# Side-chain edits at the interface of a minibinder and the Mll0646 protein

The target is the Mll0646 protein from Gammaproteobacteria: MRIRNLFILLIGVVSMNVHAQTQALSKDEAIIRSNIQSFSAMADQGAFEYLGRLFAPQVTVDYTSLFGGEAAPVDRTDLMKQWAAFLPGFDATYHDLSNLRVDVNRNSASASADITASHWLGDDGFWAVSGNYEFTLQKSGDNWVITSVKLNSQSESGSRDILGEAPKNAEQNLSTEQSELVKL

The starting design is a 72-residue minibinder: MKKRKLTEKEKEWRKEGAEEFVKIAEKALEKYKKNGEKISSSDRFGLEMMLLIASNFEGNERAKELLEEYFN

A model of the two together, with the target as the first chain:
Amino acid sequence: MRIRNLFILLIGVVSMNVHAQTQALSKDEAIIRSNIQSFSAMADQGAFEYLGRLFAPQVTVDYTSLFGGEAAPVDRTDLMKQWAAFLPGFDATYHDLSNLRVDVNRNSASASADITASHWLGDDGFWAVSGNYEFTLQKSGDNWVITSVKLNSQSESGSRDILGEAPKNAEQNLSTEQSELVKL
Amino acid sequence: MKKRKLTEKEKEWRKEGAEEFVKIAEKALEKYKKNGEKISSSDRFGLEMMLLIASNFEGNERAKELLEEYFN
């Protein structure tokens, strides 16, 4: 009986080490979640030099569900050039990520989130796309970098003509006036 | 309230990205034209959007010409 208690003490020490190892898994997920949450904020703030650091040097991009074309590997700098051409031209953008799920398998990971990307231009220009983002990631030293991003577009609101014509939707004008009424 | 101001590098990237959009769109539109094919509905939106960004945000003259030729 006393010999069993000694083995239990040794097992207890091993159990402490095993417990510490299982908590290391949450560190990898925390870094990935932080990087993906930073993606939306950096895009909307136009912080493209910082946003680029979230990606591998080459990243596979698939926005074909919205923009057509083909999924392609691009240099992360070229991706930043494309987003810098697109996002800052609007008066505001908002990438609303929700339901972020992360699955880590050793040095590889996948993630998904629901997305609504909203765009405003002028007094009455509005366009939003809702759907799902899918990411793959790879461990790189003590960090995680995005190796692919895919948009699965599912629905839209406002007008695709935001850049060509002012929206004709009277509800956009009413929304602006309701904001001024809230001031009162 | 205000968006973050772009760095000088990020301003350069904005212009370069618009030029890349024009190159992508022109190549795809010429392929459709050479093949005698109608532009697919998904490609139409993406290609037209790239050209509108380059034209209206960056004042790219080639984008304006392509919009008039293919999306008028």
């Amino acid at each position: 009986m006393r010999i069993r208690n000694l083995f239990i003490l040794l097992i207890g020490v091993v159990s402490m080490n095993v417990h510490a190892q299982t908590q290391a898994l949450s560190k990898d997920e925390a870094i990935i979640r932080s990087n993906i949450q930073s993606f939306s904020a950096m895009a909307d703030q136009g912080a493209f030099e910082y946003l680029g650091r979230l990606f591998a040097p080459q990243v596979t991009v698939d926005y074909t569900s919205l923009f057509g074309g083909e999924a392609a590997p691009v240099d992360r700098t070229d991706l930043m050039k494309q987003w810098a051409a697109f996002l800052p031209g609007f008066d505001a953008t908002y990438h609303d990520l929700s339901n972020l799920r992360v699955d880590v398998n050793r040095n590889s990971a996948s993630a998904s989130a629901d997305i609504t990307a909203s765009h405003w231009l002028g007094d009455d220009g509005f366009w939003a796309v809702s759907g799902n983002y899918e990411f793959t990631l790879q461990k790189s030293g003590d960090n995680w970098v995005i190796t692919s991003v895919k948009l699965n577009s599912q629905s839209e609101s406002g007008s695709r003509d935001i850049l060509g014509e002012a929206p004709k939707n009277a509800e956009q004008n009413l929304s602006t006036e309701q904001s001024e009424l809230v001031k009162l | 309230m205000k968006k973050r101001k772009l760095t000088e590098k990020e301003k350069e990237w904005r212009k370069e990205g618009a030029e890349e959009f024009v190159k992508i769109a022109e190549k795809a539109l010429e392929k459709y034209k050479k093949n005698g094919e109608k532009i697919s509905s998904s490609d139409r939106f993406g290609l037209e959007m790239m050209l509108l960004i380059a034209s209206n945000f960056e004042g790219n003259e080639r984008a304006k010409e392509l919009l008039e030729e293919y999306f008028n």

The site is formed mainly by target helices and loops. The binder's N-terminal loop hydrogen-bonds to the target backbone at G46, L87 and F90. Its helix 1 lies across target F48, E49 and the stretch from T77 to A85, while helix 2 covers a nonpolar patch that includes target F67, F86, W127 and L163.

Every structure and every verdict on binding here is computed, not measured. Each mutant is made from and compared with the working design, the best so far, which is initially the starting design. Edits always refer to binder residues.

## The helical contact face

Mutant M49→K shows a large loss in predicted affinity. Binder M49, in helix 2, nestles among target F67, F86 and L163, and with lysine the complex cannot be modelled reliably. The likely cost is burying a charge among nonpolar side chains.

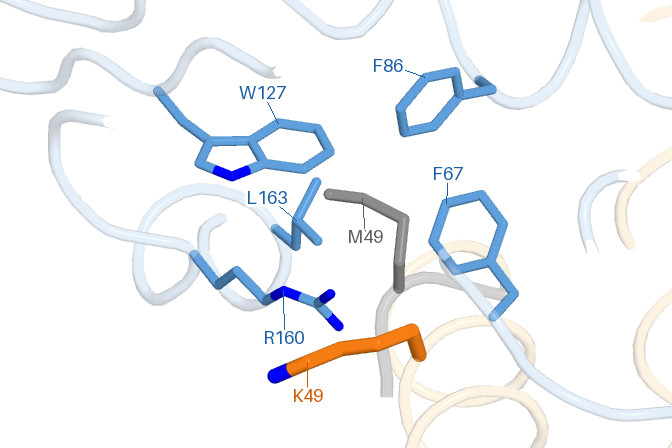
M49→K beside target F67, F86 and L163, with the old side chain in gray, the new one in orange and target residues in blue. Each close-up shows one of several predicted models, with close polar atoms joined by dashes; the text follows the consensus of the predictions, so the two can differ.

Following W13→L and G17→Q, the binder is expected to bind far less tightly. In helix 1, W13 spans target F48, E49, T77, M80 and K81, while G17 just grazes target K81, Q82 and A85. The mutant has no dependable placement. Leucine may underfill the tryptophan's space, or glutamine may crowd the target helix, but the pair does not separate these effects.

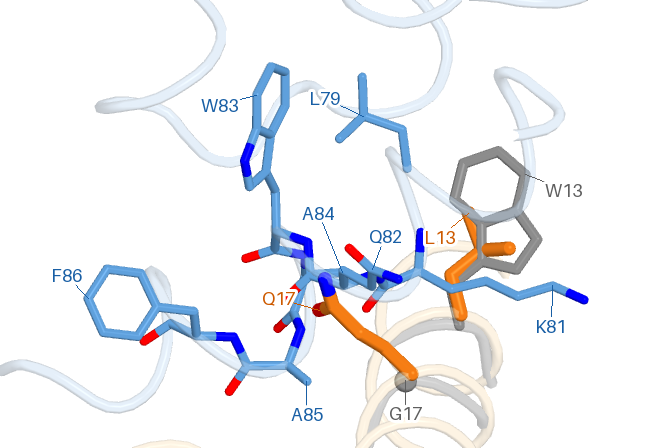
W13→L and G17→Q, overlaid on the earlier pose near target K81, Q82 and A85.

R14→I likely makes a much poorer binder than the working design. The arginine, also in helix 1, lies against target A84 and A85, and no convincing complex emerges without it. A β-branched isoleucine may fit this surface less well than a long, flexible chain.

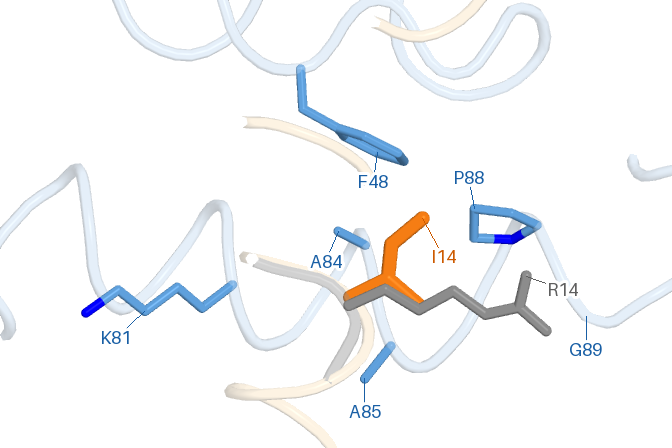
R14→I, overlaid on the earlier pose near target A84, A85 and P88.

In this model, K3→A with R14→Q appears to leave the binder worse at binding the target. Alanine gives up the loop lysine's hydrogen bonds to the backbone of target L87 and F90, and its contact with target A92. Glutamine keeps both target A84 and A85 and adds a hydrogen bond to the A84 backbone, although binder F21 loses touch with A85. Glutamine thus seems less disruptive than isoleucine, but either edit could cause the decline.

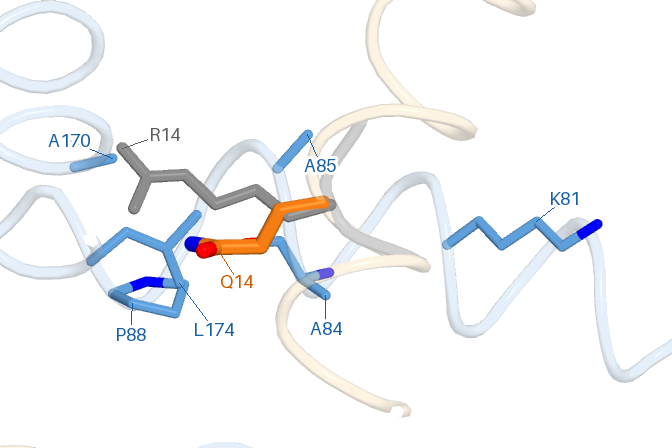
R14→Q near target A84 and A85, with the old binder overlaid on the new pose.

Our model suggests that E10→D with I53→V has little effect on recognition of the target. Binder E10, in helix 1, rests on target F48 and E49 and hydrogen-bonds to their backbone, despite the like charge of E49. The shorter aspartate only brushes target G46, and binder L6 loses its contacts too. Valine preserves the helix 2 contact with target F86. The contacts do not explain why these losses cost so little, and neither edit is kept.

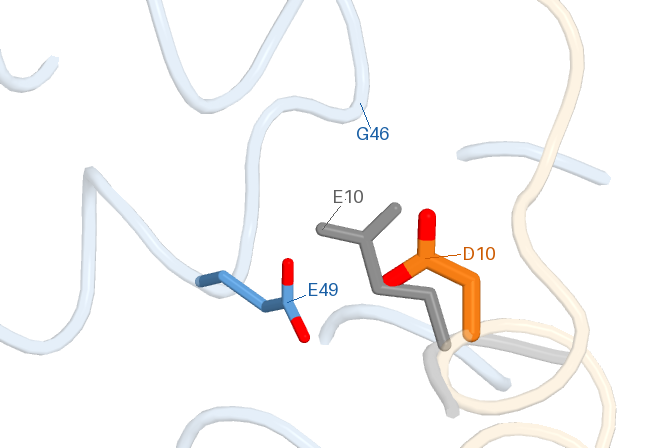
E10→D near target G46 and E49, with the old binder overlaid on the new pose.

The prediction for W13→Y with M49→S is much poorer binding. Tyrosine offers a smaller ring to the surface between target F48 and K81, and serine is too short and polar to replace methionine against target F67, F86 and L163. Either change could account for the lack of a reliable complex.

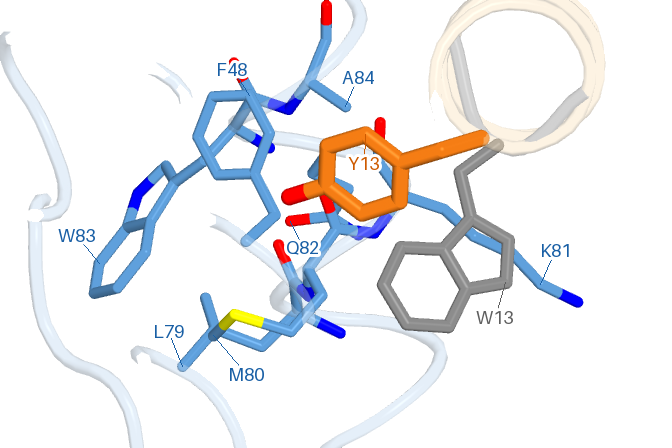
W13→Y, overlaid on the earlier pose near target F48, M80 and K81.

## The N-terminal loop and helix 1

Mutant K3→L shows essentially no change in predicted affinity and is not kept. Leucine cannot make the lysine's hydrogen bonds to target L87 and F90, and leans on target Q45 instead. This contact, with a new one between binder N56 and target A166, may offset the loss.

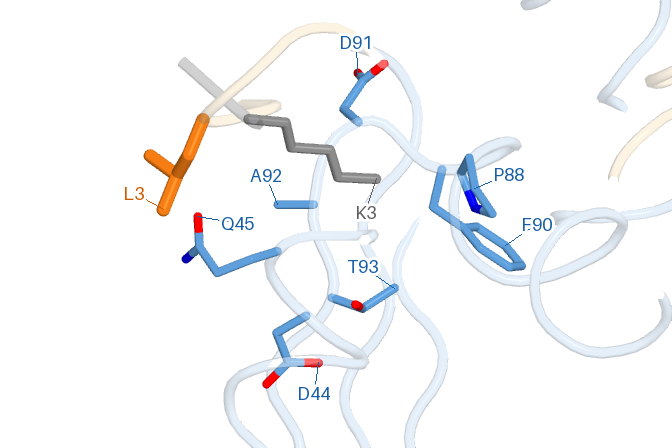
K3→L among target Q45, P88, F90 and A92.

Following R14→N, the binder is expected to hold the target far more weakly. No trustworthy arrangement replaces the arginine's contact with target A84 and A85. Since glutamine retains that contact while asparagine and isoleucine both fare much worse, reach and flexibility may matter more here than polarity alone.

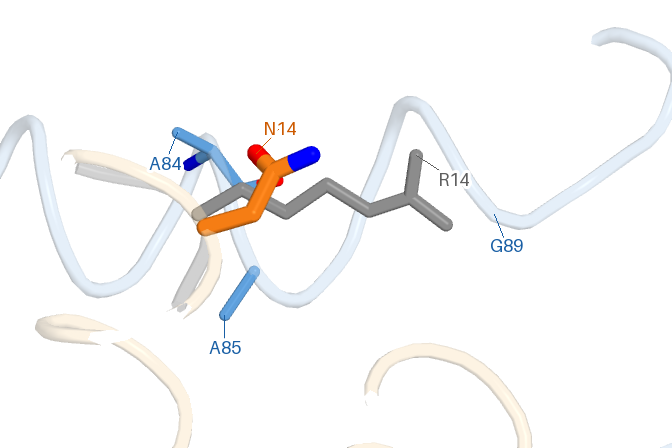
R14→N, overlaid on the earlier pose near target A84, A85 and G89.

L6→Y likely gives a poorer binder than the working design. The loop leucine fits against target G46, F48 and P88, whereas tyrosine misses F48. Binder K3 also loses target A92 and binder R14 loses target A85, which binder E58 now touches. The bulkier ring may be nudging its neighbours out of place.

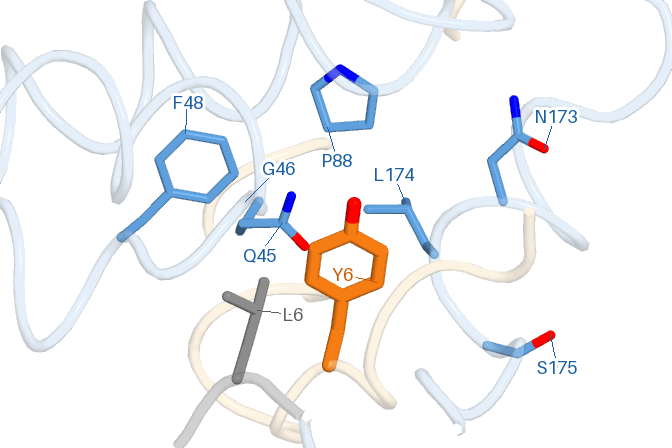
L6→Y beside target G46, F48 and P88.

In this model, K9→L with F21→L appears to weaken binding. Both lie in helix 1. Leucine at position 9 still touches target E49 but cannot form the lysine's salt bridge, and leucine at position 21 keeps target Q82 but no longer reaches A85. Either loss may outweigh a new hydrogen bond from binder R4 to the backbone of target Q45.

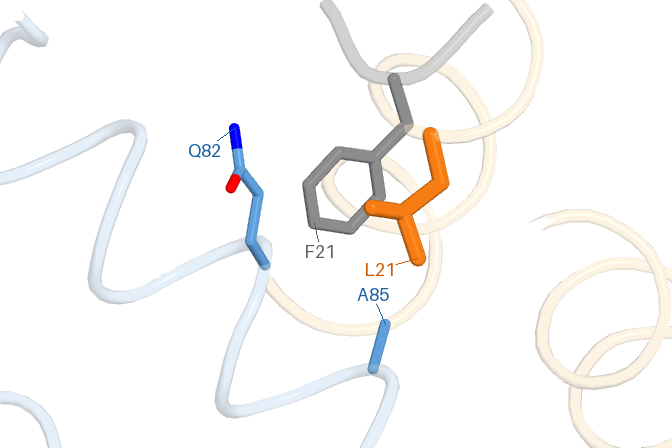
F21→L beside target Q82 and A85.

Our model suggests that K3→R enhances recognition of the target, and the edit enters the working design. Arginine keeps the hydrogen bonds to the backbone of target L87 and F90 and extends them to P88. It also trades contact with target A92 for Q45 and P88. Its broad guanidinium group probably serves this cluster of backbone carbonyls better than lysine's amine.

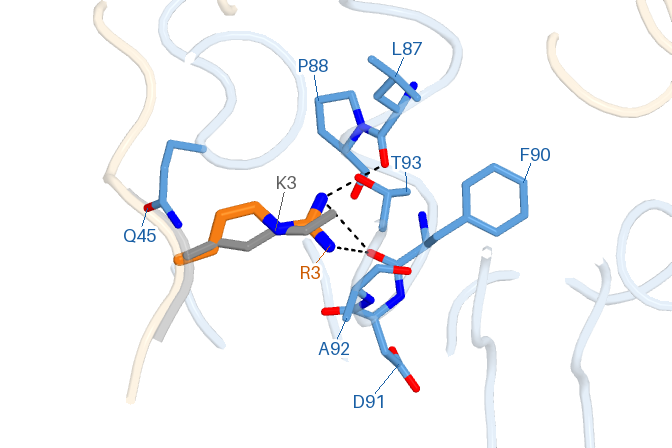
K3→R near target Q45, L87, P88 and F90, with the old binder overlaid on the new pose.

## Helix 2 and the surface around target F48

For L6→V with F45→L, the computed result is far poorer binding. Valine shortens the loop side chain that meets target G46, F48 and P88. Leucine removes the helix 2 ring lodged among target L66, F67, W127, R160 and L163. The mutant cannot be placed with confidence, plausibly because one or both sites are underfilled.

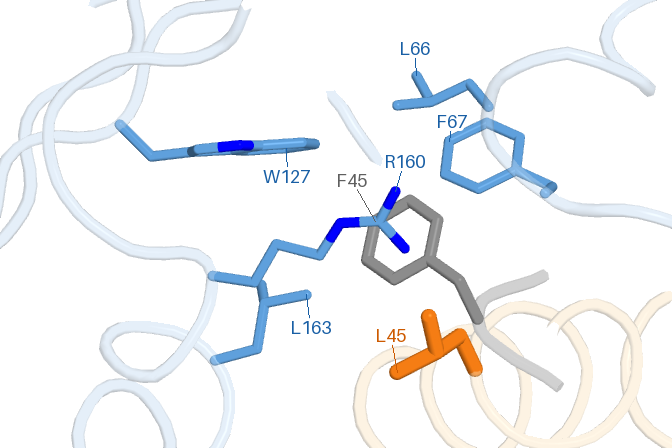
F45→L among target L66, F67, W127, R160 and L163.

The mutant combining E10→D and W13→L shows a large drop in predicted affinity. Both original side chains lie against target F48 and E49, so shortening them together probably strips much of helix 1's hold there. No credible complex remains from which to read new contacts.

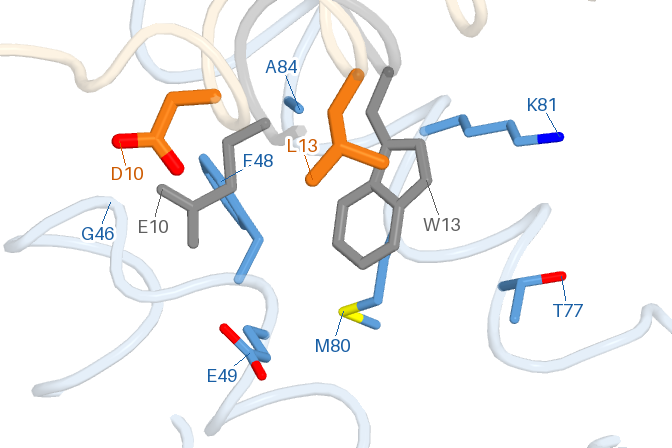
W13→L and E10→D near target F48, E49, M80 and K81.

Following E10→D alone, the binder is expected to bind far less tightly. Its placement becomes uncertain, perhaps because aspartate cannot reach the backbone of target F48 and E49. Yet the same edit is tolerated alongside I53→V in the starting design, even with those bonds lost. Its cost appears to depend on the surrounding sequence, in a way the contacts leave unexplained.

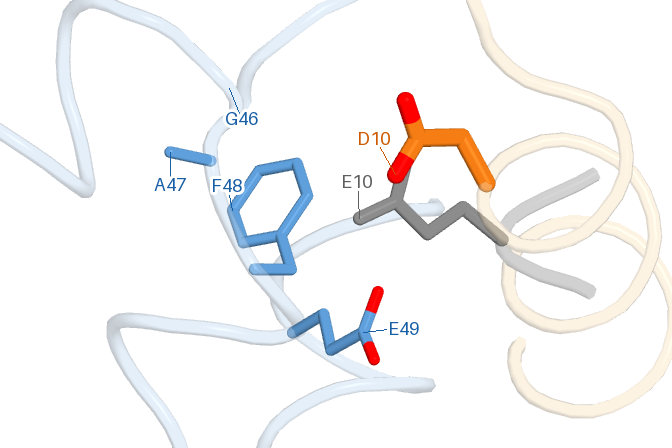
E10→D beside target G46, A47, F48 and E49.

N56→G with F57→Y likely yields a weaker binder than the working design. In helix 2, glycine forfeits the asparagine's hydrogen bonds to the backbone of target L163 and G164. Tyrosine keeps target P167, gains E171 and bonds to the A85 backbone, but leaves target G89 and F90. Binder R3 and T7 also lose hydrogen bonds to target L87 and E49, respectively. The gains apparently fail to compensate, though neither edit can be singled out.

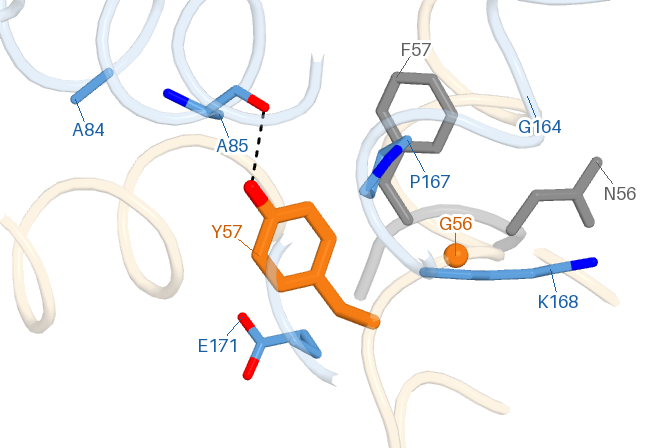
F57→Y and N56→G near target A85, G164, P167 and E171, with the old binder overlaid on the new pose.

## The flanks of the interface

In this model, K11→E with E20→I appears to leave the binder better at binding the target, and both helix 1 edits are carried forward. Binder E20 hardly reaches target Q82, whereas isoleucine settles against target D78, K81 and Q82. Position 11 goes from a glancing contact with target Q178 to a like-charge approach to target E177, and binder I53 loses target A85. Added packing and removal of an acid near target D78 offer the likeliest explanation, but neither edit is tested alone.

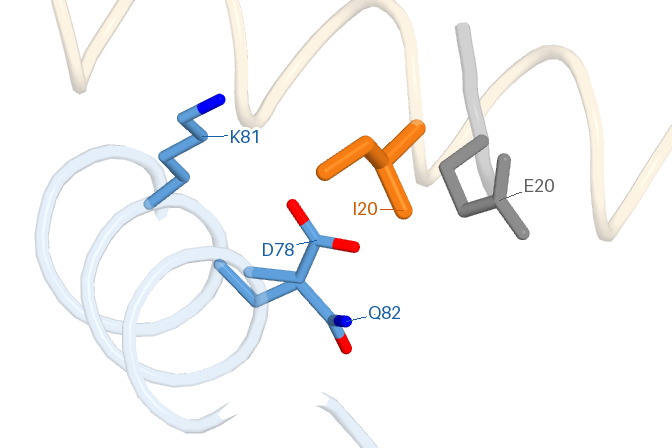
E20→I beside target D78, K81 and Q82.

Our model suggests that R3→Y with F45→Y severely hinders recognition of the target. The binder shifts on the site. Tyrosine at position 3 touches target D44 through G46 and bonds to target T93, but of the arginine's backbone partners it keeps L87 and drops P88, F90 and D91. Tyrosine at position 45 bonds to the backbone of target R160 and touches L163, while leaving target L66, F67 and W127. Its hydroxyl may suit that nonpolar patch poorly, though the loss of arginine could matter as much.

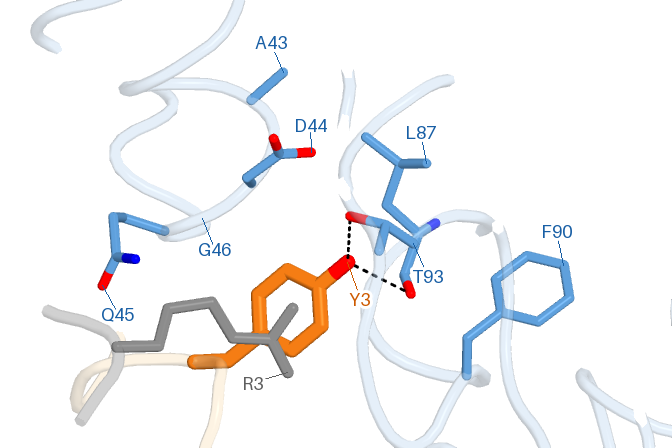
R3→Y among target D44, Q45, G46, L87 and T93.

## The whole interface

The best design carries K3→R, K11→E and E20→I, has a confidently modelled interface, and is predicted to bind far better than the start: MKRRKLTEKEEEWRKEGAEIFVKIAEKALEKYKKNGEKISSSDRFGLEMMLLIASNFEGNERAKELLEEYFN

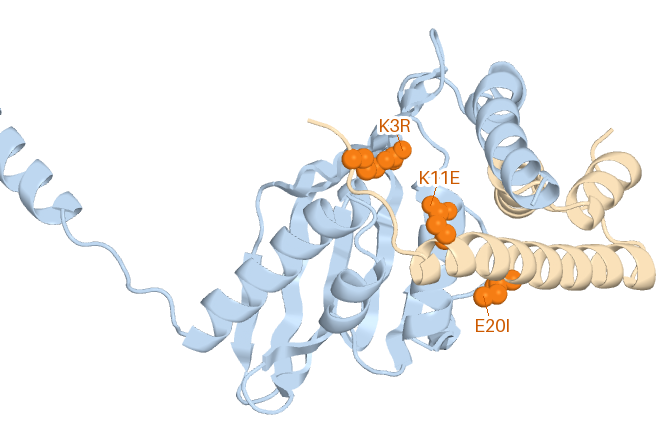
The final complex, with the target in pale blue, the binder in pale orange and the side chains changed by K3→R, K11→E and E20→I as orange spheres.

The predictions favor large nonpolar side chains at the core: binder W13 between target F48 and K81, and binder F45 and M49 on the patch around target F67, W127 and L163. Every mutant altering these positions fares far worse, although only M49 is edited alone. Around them, the favored residues are long and polar: arginine at binder position 3 for the target backbone from L87 to D91, glutamate at 10 for the backbone of target F48 and E49, and arginine at 14 against target A84. Leucine is preferred to tyrosine at binder position 6. Paired edits give more tentative support to isoleucine at 20, accompanied by glutamate at 11, and to keeping binder K9, F21, N56 and F57.

The predictions argue against a buried lysine at binder position 49, smaller side chains at 13, leucine or tyrosine at 45, and short or β-branched residues at 14. Shortening binder E10 is risky, and a new hydrogen bond does not appear to repay the loss of established packing.